Substitutions in a Minibinder Designed Against HisIE

The target was the histidine biosynthesis bifunctional protein HisIE from Nocardioidaceae, possibly a single domain of it.

Target sequence: MGGPATSGHPGGRGGAGVTGGLDPAVAARLKHDAAGLVTVVVQDASSRAVRMVGWMDDEALERTLTTGLVTFWSRSRRTVWVKGETSGNRLLVREVRLDCDGDTVLVLADARGPTCHTGADSCFDGPPLDTTGEQG

The starting design was a helical minibinder of 68 residues: NPGLSPEERRRREEEEERRELLRHNIQRVKGHLKKGSEESLKRVKKIINFLKKQYSKEEIEEMVKELQ

The predicted pose of the binder on its target:
């Protein structure tokens, strides 16, 4: 793993220039899963619509808190990644909270462009499953 | 785009994204300073350190003035 420098010239994207690990006091509040991750829910800061769900390790959380860009852990690529670093469809952090058990992070973010790779604003904009069946 | 090559368009987009991130983080610093808690002030130091590694002093000062 190379340093935090990005490809390209000074003005590169993402978490380049982040130093220092997550504050141990913050890390102690997290309840990581077996892979060292917590769940992340991203809500639109204005509408409160859920935009996506993902995962963070401690590095991804620290980068999120410092850079103001929502940064996830990719389980398939086994690396941190900044949401929208290729597409430009970034999530700008307004607020970060932990849930009561510390196993989930809630991020309120201002979205720039669609969040879902399908082009939708939210990853949850597809047709709903049927929940209006008989109540009884 | 008949006016811009794909390379030129990407460069402009990257510069706009870079400037937006600077603006966003200056605004975050202002909010943390207004709150003024010990935790907020620690975060300010980290954000400022990040910004100084990514942006020139002139860029930061210009954005601060723009946001006043």
């Amino acid at each position: 793993m190379g340093g935090p420098a990005t490809s390209g010239h000074p003005g590169g994207r993402g978490g380049a220039g982040v130093t220092g690990g997550l504050d141990p006091a913050v890390a102690a509040r997290l309840k990581h899963d077996a892979a060292g991750l917590v769940t992340v829910v991203v809500q639109d800061a204005s509408s409160r619509a859920v935009r996506m769900v993902g995962w963070m390790d401690d590095e991804a959380l620290e980068r999120t808190l410092t850079t103001g860009l929502v940064t996830f852990w990719s389980r398939s690529r086994r690396t941190v990644w900044v949401k929208g670093e290729t597409s430009g469809n970034r999530l700008l952090v307004r607020e970060v909270r932990l849930d009561c058990d510390g196993d989930t992070v809630l991020v309120l973010a201002d979205a720039r462009g669609p969040t879902c790779h399908t082009g939708a604003d939210s990853c949850f904009d597809g047709p709903p499953l049927d929940t209006t069946g008989e109540q009884g | 785009n008949p006016g811009l090559s794909p390379e030129e368009r990407r460069r402009r987009e990257e510069e706009e994204e870079r400037r937006e991130l600077l603006r966003h983080n200056i605004q975050r610093v202002k909010g943390h300073l207004k709150k003024g808690s010990e935790e907020s002030l620690k975060r300010v130091k980290k954000i400022i350190n990040f910004l100084k590694k990514q942006y020139s002093k002139e860029e930061i000062e210009e954005m601060v003035k723009e946001l006043q």

The site centered on the end of a target helix (E62, L65, T66 and T67), the loop after it (G68 and L69), and nearby strands bearing R90, L92, V93 and R112. The binder's first helix lay against the strands and loop, while its second lay mainly against the target helix. Every structure and binding outcome described here was computed, not measured. Each variant was made from the running best, initially the starting design, and compared with it.

The first variant was H24Y/K53W. Binder H24 rested against target L92 and hydrogen-bonded to the backbone of V93, while binder K53 touched target G17. The pair was expected to reduce affinity. Y24 kept the hydrogen bond but lay against G68 and V93 instead of L92, and W53 reached A16 as well as G17. Binder R28 also lost contact with G68. The larger tyrosine may have fitted poorly, although either substitution could have been responsible.

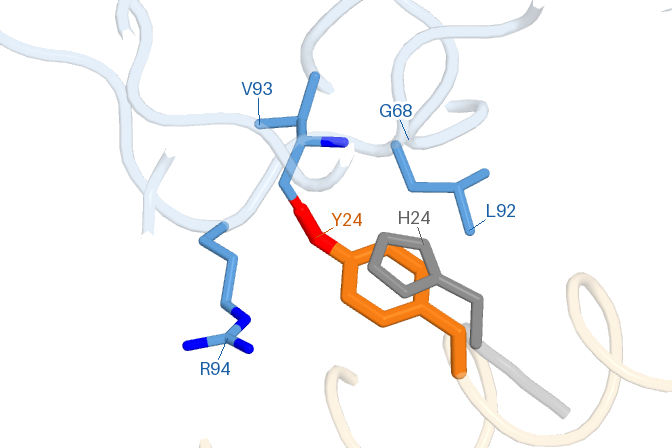
H24Y is shown with target G68, L92, V93 and R94, with the old side chain in gray, the new one in orange and target residues in blue. The close-ups each come from a single predicted structure, whose polar contacts are dashed; the text counts only contacts that most of the models share.

E17Y/R43V altered both contacting helices. Binder E17 lay against target R90 and made a backbone hydrogen bond with it. Binder R43 formed a salt bridge with target E62, touched L65 and hydrogen-bonded to T66. The modelled interface deteriorated. Y17 contacted L69 and R90 without the hydrogen bond, and V43 only grazed L65. Valine may have been too short to replace what arginine supplied, but its effect could not be separated from the tyrosine's.

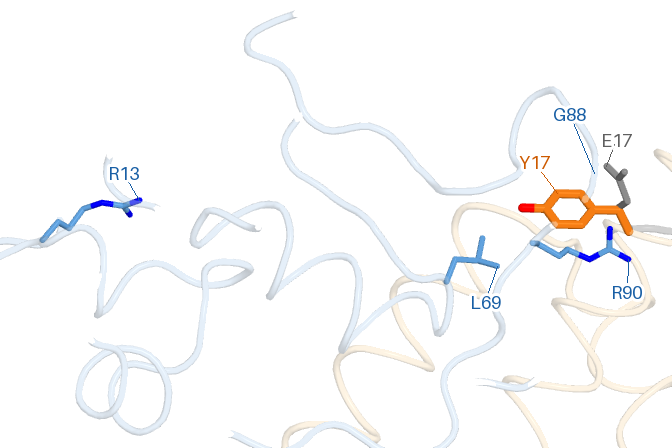
E17Y is shown near target L69, G88 and R90.

H24F/R43M placed nonpolar side chains where the binder's histidine had met target L92 and V93 and its arginine had met E62, L65 and T66. Predicted affinity fell sharply. The binder could no longer be placed reliably on the target, leaving no contacts from which to read a cause.

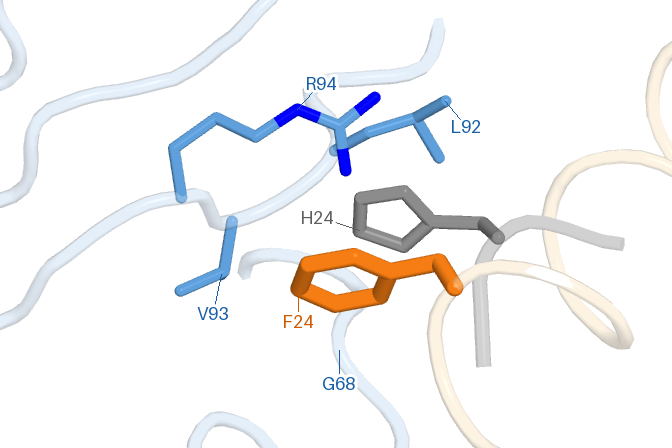
Target G68, L92, V93 and R94 surround the site of H24F.

K42R exchanged one positive side chain for another at a binder position that only brushed target D23. Affinity was expected to stay about the same. R42 formed a salt bridge with D23, but such a pair at the edge of an interface may gain little over contact with water. The starting design remained the running best.

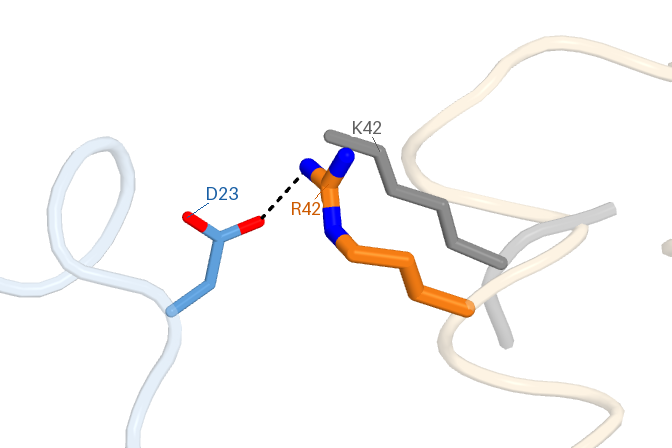
K42R is shown beside target D23.

R28L/R43I replaced two binder arginines. R28 hydrogen-bonded to the backbone of target L65 and T66 and lay against G68, while R43 engaged E62, L65 and T66. This variant was expected to bind more weakly. Both new side chains made only glancing contacts, L28 with G68, V93 and R94, and I43 with L65. Exposed backbone carbonyls at a helix end suit a donor such as arginine, so losing R28 was a plausible cause, though not an isolated one.

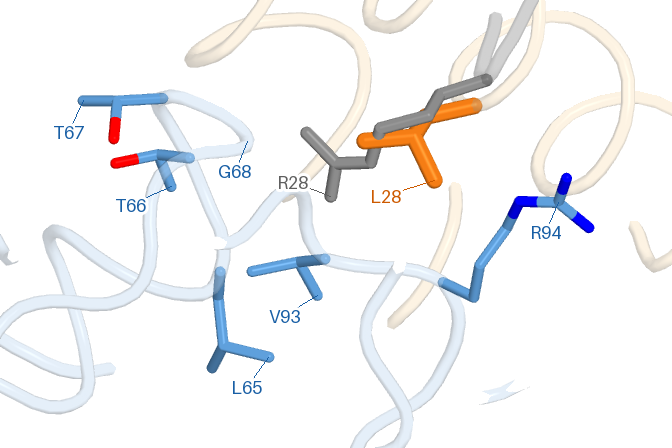
R28L is shown with target L65 through G68, V93 and R94.

R43M was then tested alone, again replacing the binder's partner for target E62, L65 and T66. The modelled interface was essentially as good as before. M43 kept only the L65 contact, and binder R28 lost its hydrogen bond to T66. The polar contacts of R43 thus appeared dispensable. The result also pointed to H24F, alone or in combination, as the source of the earlier large loss.

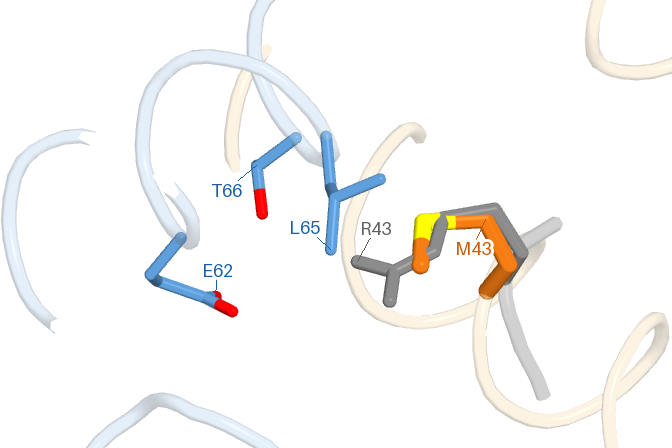
R43M is shown facing target E62, L65 and T66.

E17H removed the negative charge from the binder residue lying against target R90. No appreciable change in affinity was predicted. H17 still touched R90, although the backbone hydrogen bond was gone, suggesting that neither that bond nor the charge contributed much.

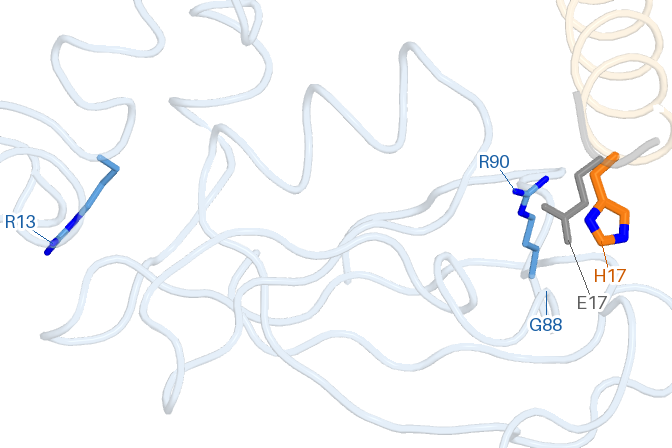
E17H is shown near target R13, G88 and R90.

In F50K/Q54I, the binder gave up a phenylalanine that covered target T66 and T67 and a glutamine that skimmed A16 and G17. A large reduction in affinity was expected, and no dependable binding arrangement emerged. Replacing a ring that could shield the threonine methyl groups with a charged chain seemed the likelier cause, but Q54I could not be excluded.

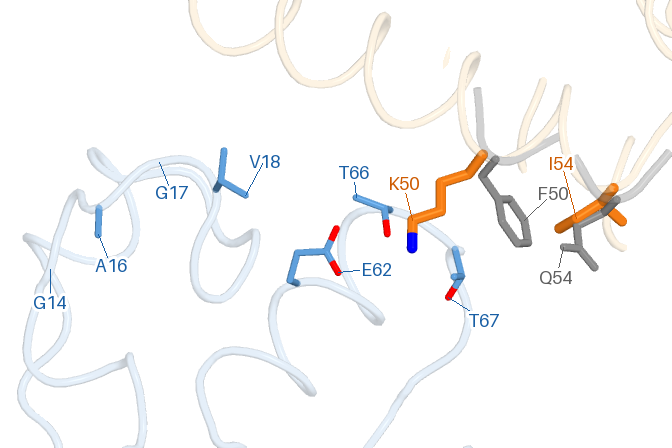
F50K/Q54I is shown with target A16, G17, T66 and T67.

R43L returned to the binder arginine that contacted target E62, L65 and T66. The substitution was expected to enhance affinity, and it became the running best. L43 lay against L65, and binder R28 again lost its hydrogen bond to T66. Methionine had given the same contacts, so these alone did not explain the gain. Leucine may have suited the nonpolar surface better, being less flexible than methionine and more favorable in a helix than valine or isoleucine.

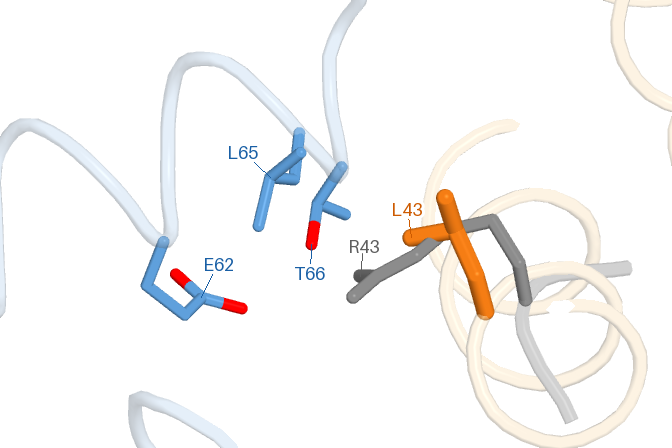
R43L is shown opposite target E62, L65 and T66.

F50D, made on this new background, put a short acid in place of the binder ring covering target T66 and T67. The modelled interface deteriorated. D50 reached T66 but not T67. Smaller coverage and the cost of partly burying a charge probably both mattered, in keeping with the result for F50K/Q54I.

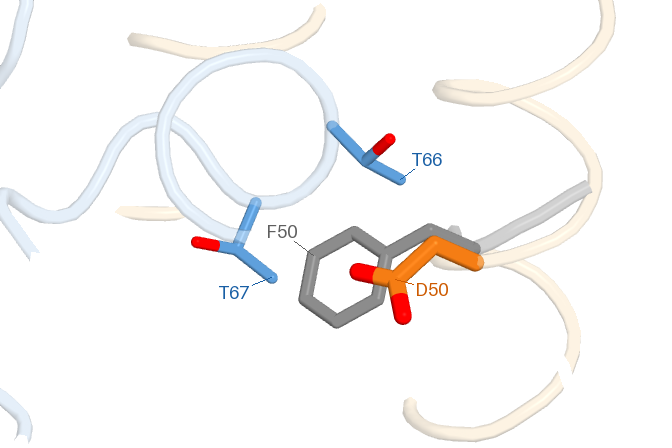
F50D is shown beside target T66 and T67.

K46Y replaced a binder lysine that, in the running best, hydrogen-bonded to the backbone of target G21. Predicted affinity declined. Y46 lost that bond and made only faint contact with G21 and T66. A flexible, positive donor probably suited this spot, near the acidic E62, better than a rigid ring.

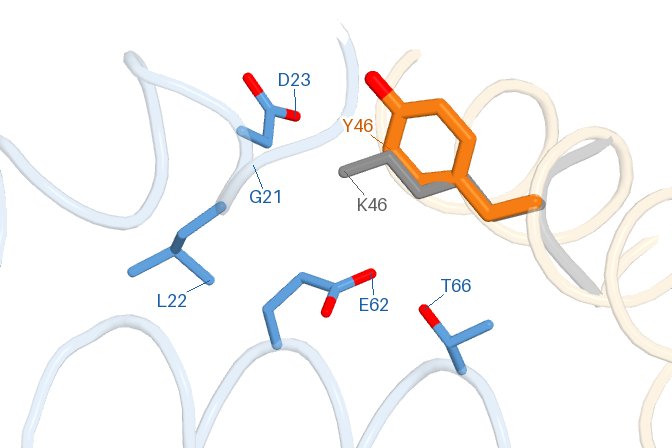
K46Y is shown among target G21, D23, E62 and T66.

K42R/V64A followed. Binder K42 by now formed a salt bridge with target D23, whereas binder V64, in the third helix, had no persistent target contact. The modelled interface improved, and both substitutions joined R43L in the running best. R42 kept the salt bridge, and A64 also stayed clear of the target, so the contacts offered no explanation. K42R had been neutral earlier, but on a different background, and neither substitution could be given the credit.

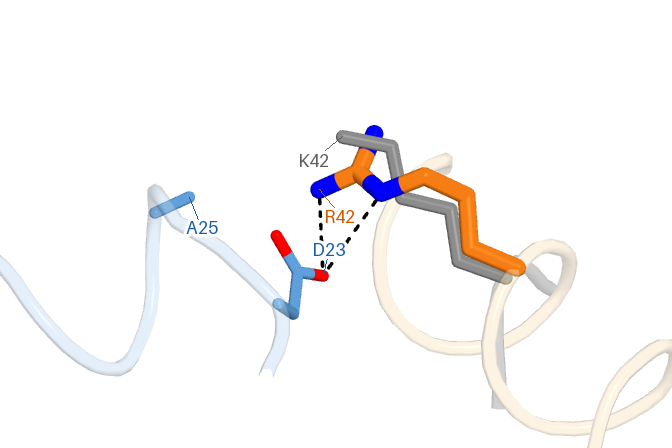
K42R is shown with target D23 and A25.

E20R/L21I changed neighbors in the binder's first helix. E20 lay against target L92 and R112 and formed a salt bridge with R112, while L21 touched target L69. The combination was expected to reduce affinity. R20 kept both neighbors but put its positive charge close to R112, and I21 contacted L69 and R90. Elsewhere, binder E17 gained a salt bridge with R90, and binder E39 lost its contacts with target V26 and R29. Charge repulsion was a likely cause, although L21I may have contributed.

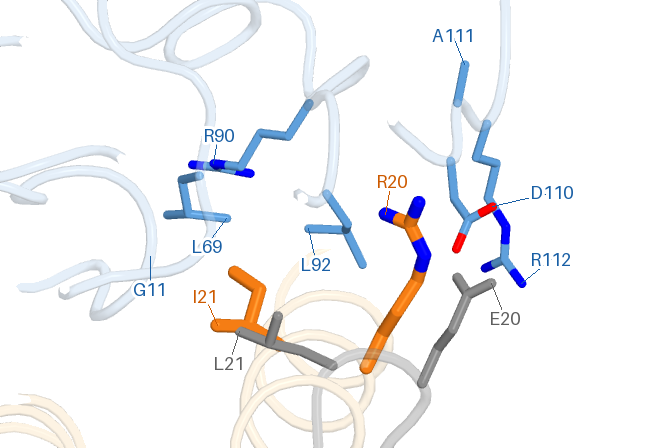
E20R/L21I is shown with target L69, R90, L92 and R112.

E39L replaced a binder glutamate that, in the running best, touched target V26 and formed a salt bridge with R29. Affinity was predicted to rise, and the substitution was carried forward. L39 gave up the salt bridge and rested against D23 and V26. Leucine probably made a better partner for the nonpolar valine, and it also removed a negative charge from the vicinity of D23.

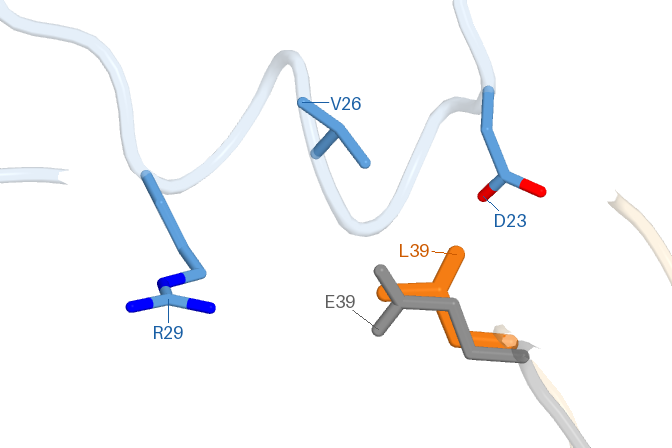
E39L is shown near target D23, V26 and R29.

E17L put a nonpolar side chain at the binder position that touched target R90 and made a backbone hydrogen bond with it. Expected affinity was about the same, and the running best was retained. L17 only skimmed G88 and R90, and binder E20 lost a salt bridge with R90. These contacts apparently carried little weight.

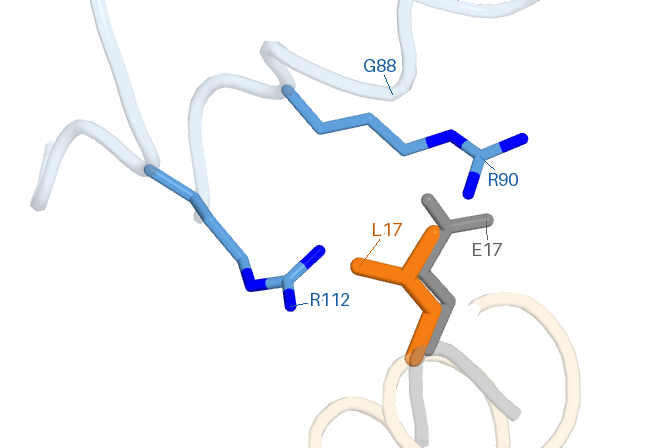
E17L is shown with target G88, R90 and R112.

N25L replaced the binder asparagine that hydrogen-bonded to the backbone of target T67. The modelled interface deteriorated severely, and the complex had no trustworthy arrangement. Leucine is similar in size to asparagine, but its side chain cannot form hydrogen bonds. The loss therefore suggested that this polar link to the end of the target helix was an important anchor.

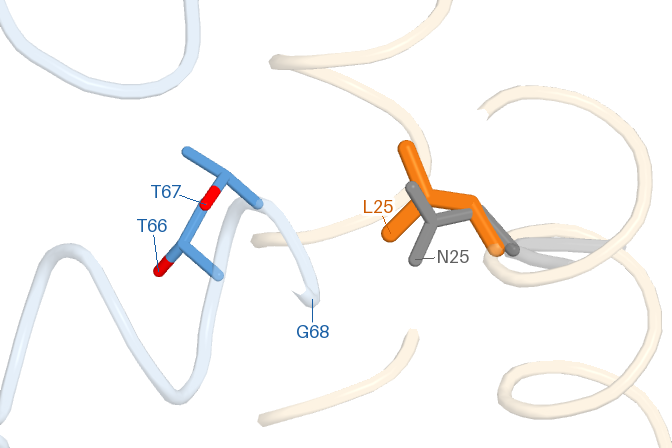
N25L, overlaid on the earlier design's pose, is shown with target T66, T67 and G68.

L39V shortened the binder side chain resting against target D23 and V26. Little change in affinity was expected, and leucine was kept. V39 made only light contact with D23, A25 and V26. Shedding the glutamate may therefore have mattered more at this position than the precise fit of its nonpolar replacement.

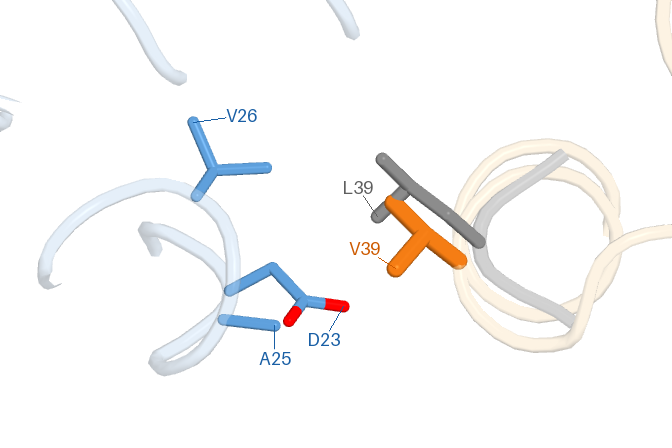
L39V is shown beside target D23, A25 and V26.

E17R reversed the charge of the binder residue in contact with target R90. The modelled interface neither improved nor deteriorated appreciably. R17 lay against G88 and R90 and preserved the backbone hydrogen bond, which needs no particular side chain. Its charged tip could presumably remain in water, consistent with the tolerance of histidine and leucine here.

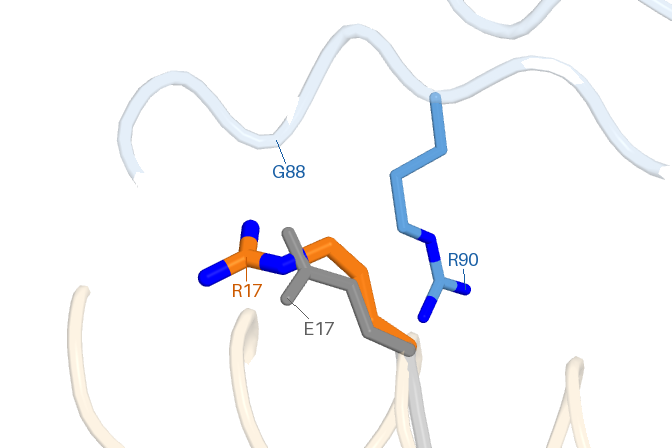
E17R is shown next to target G88 and R90.

The best design overall was E39L/K42R/R43L/V64A. Its interface was predicted with confidence, and it was expected to bind far more strongly than the starting design.

Final sequence: NPGLSPEERRRREEEEERRELLRHNIQRVKGHLKKGSELSLRLVKKIINFLKKQYSKEEIEEMAKELQ

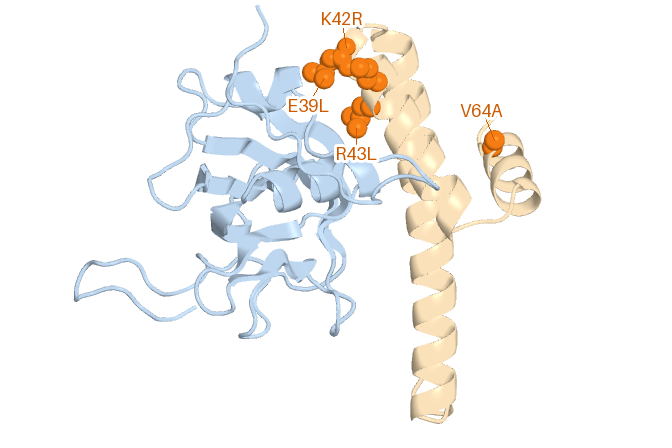
The final complex is shown with the target in pale blue, the binder in pale orange and the side chains that differ from the start as orange spheres.

The predictions favored a binder that gripped the end of the target helix with both polar and nonpolar groups. The clearest needs were a hydrogen-bonding side chain such as N25 for the backbone of target T67, and a large nonpolar one such as F50 over T66 and T67. Binder K46 was preferred as a flexible, positive donor near target G21 and E62. Paired substitutions gave less certain support to binder H24 at target L92 and V93, R28 at the backbone of L65, and the acidic E20 facing R112.

Along the binder's second helix, the predictions favored leucine at position 43 against target L65 and a nonpolar residue at position 39 against V26, even at the cost of salt bridges. Position 42 paired a positive side chain with target D23, and position 17 accepted varied chemistry. The substitutions to avoid were those that put a charge at position 50 or a ring at position 46, or removed hydrogen bonding at position 25. Larger rings at position 24, a positive charge at position 20, and valine or isoleucine at position 43 also appeared unfavorable, though each was tested only alongside another change.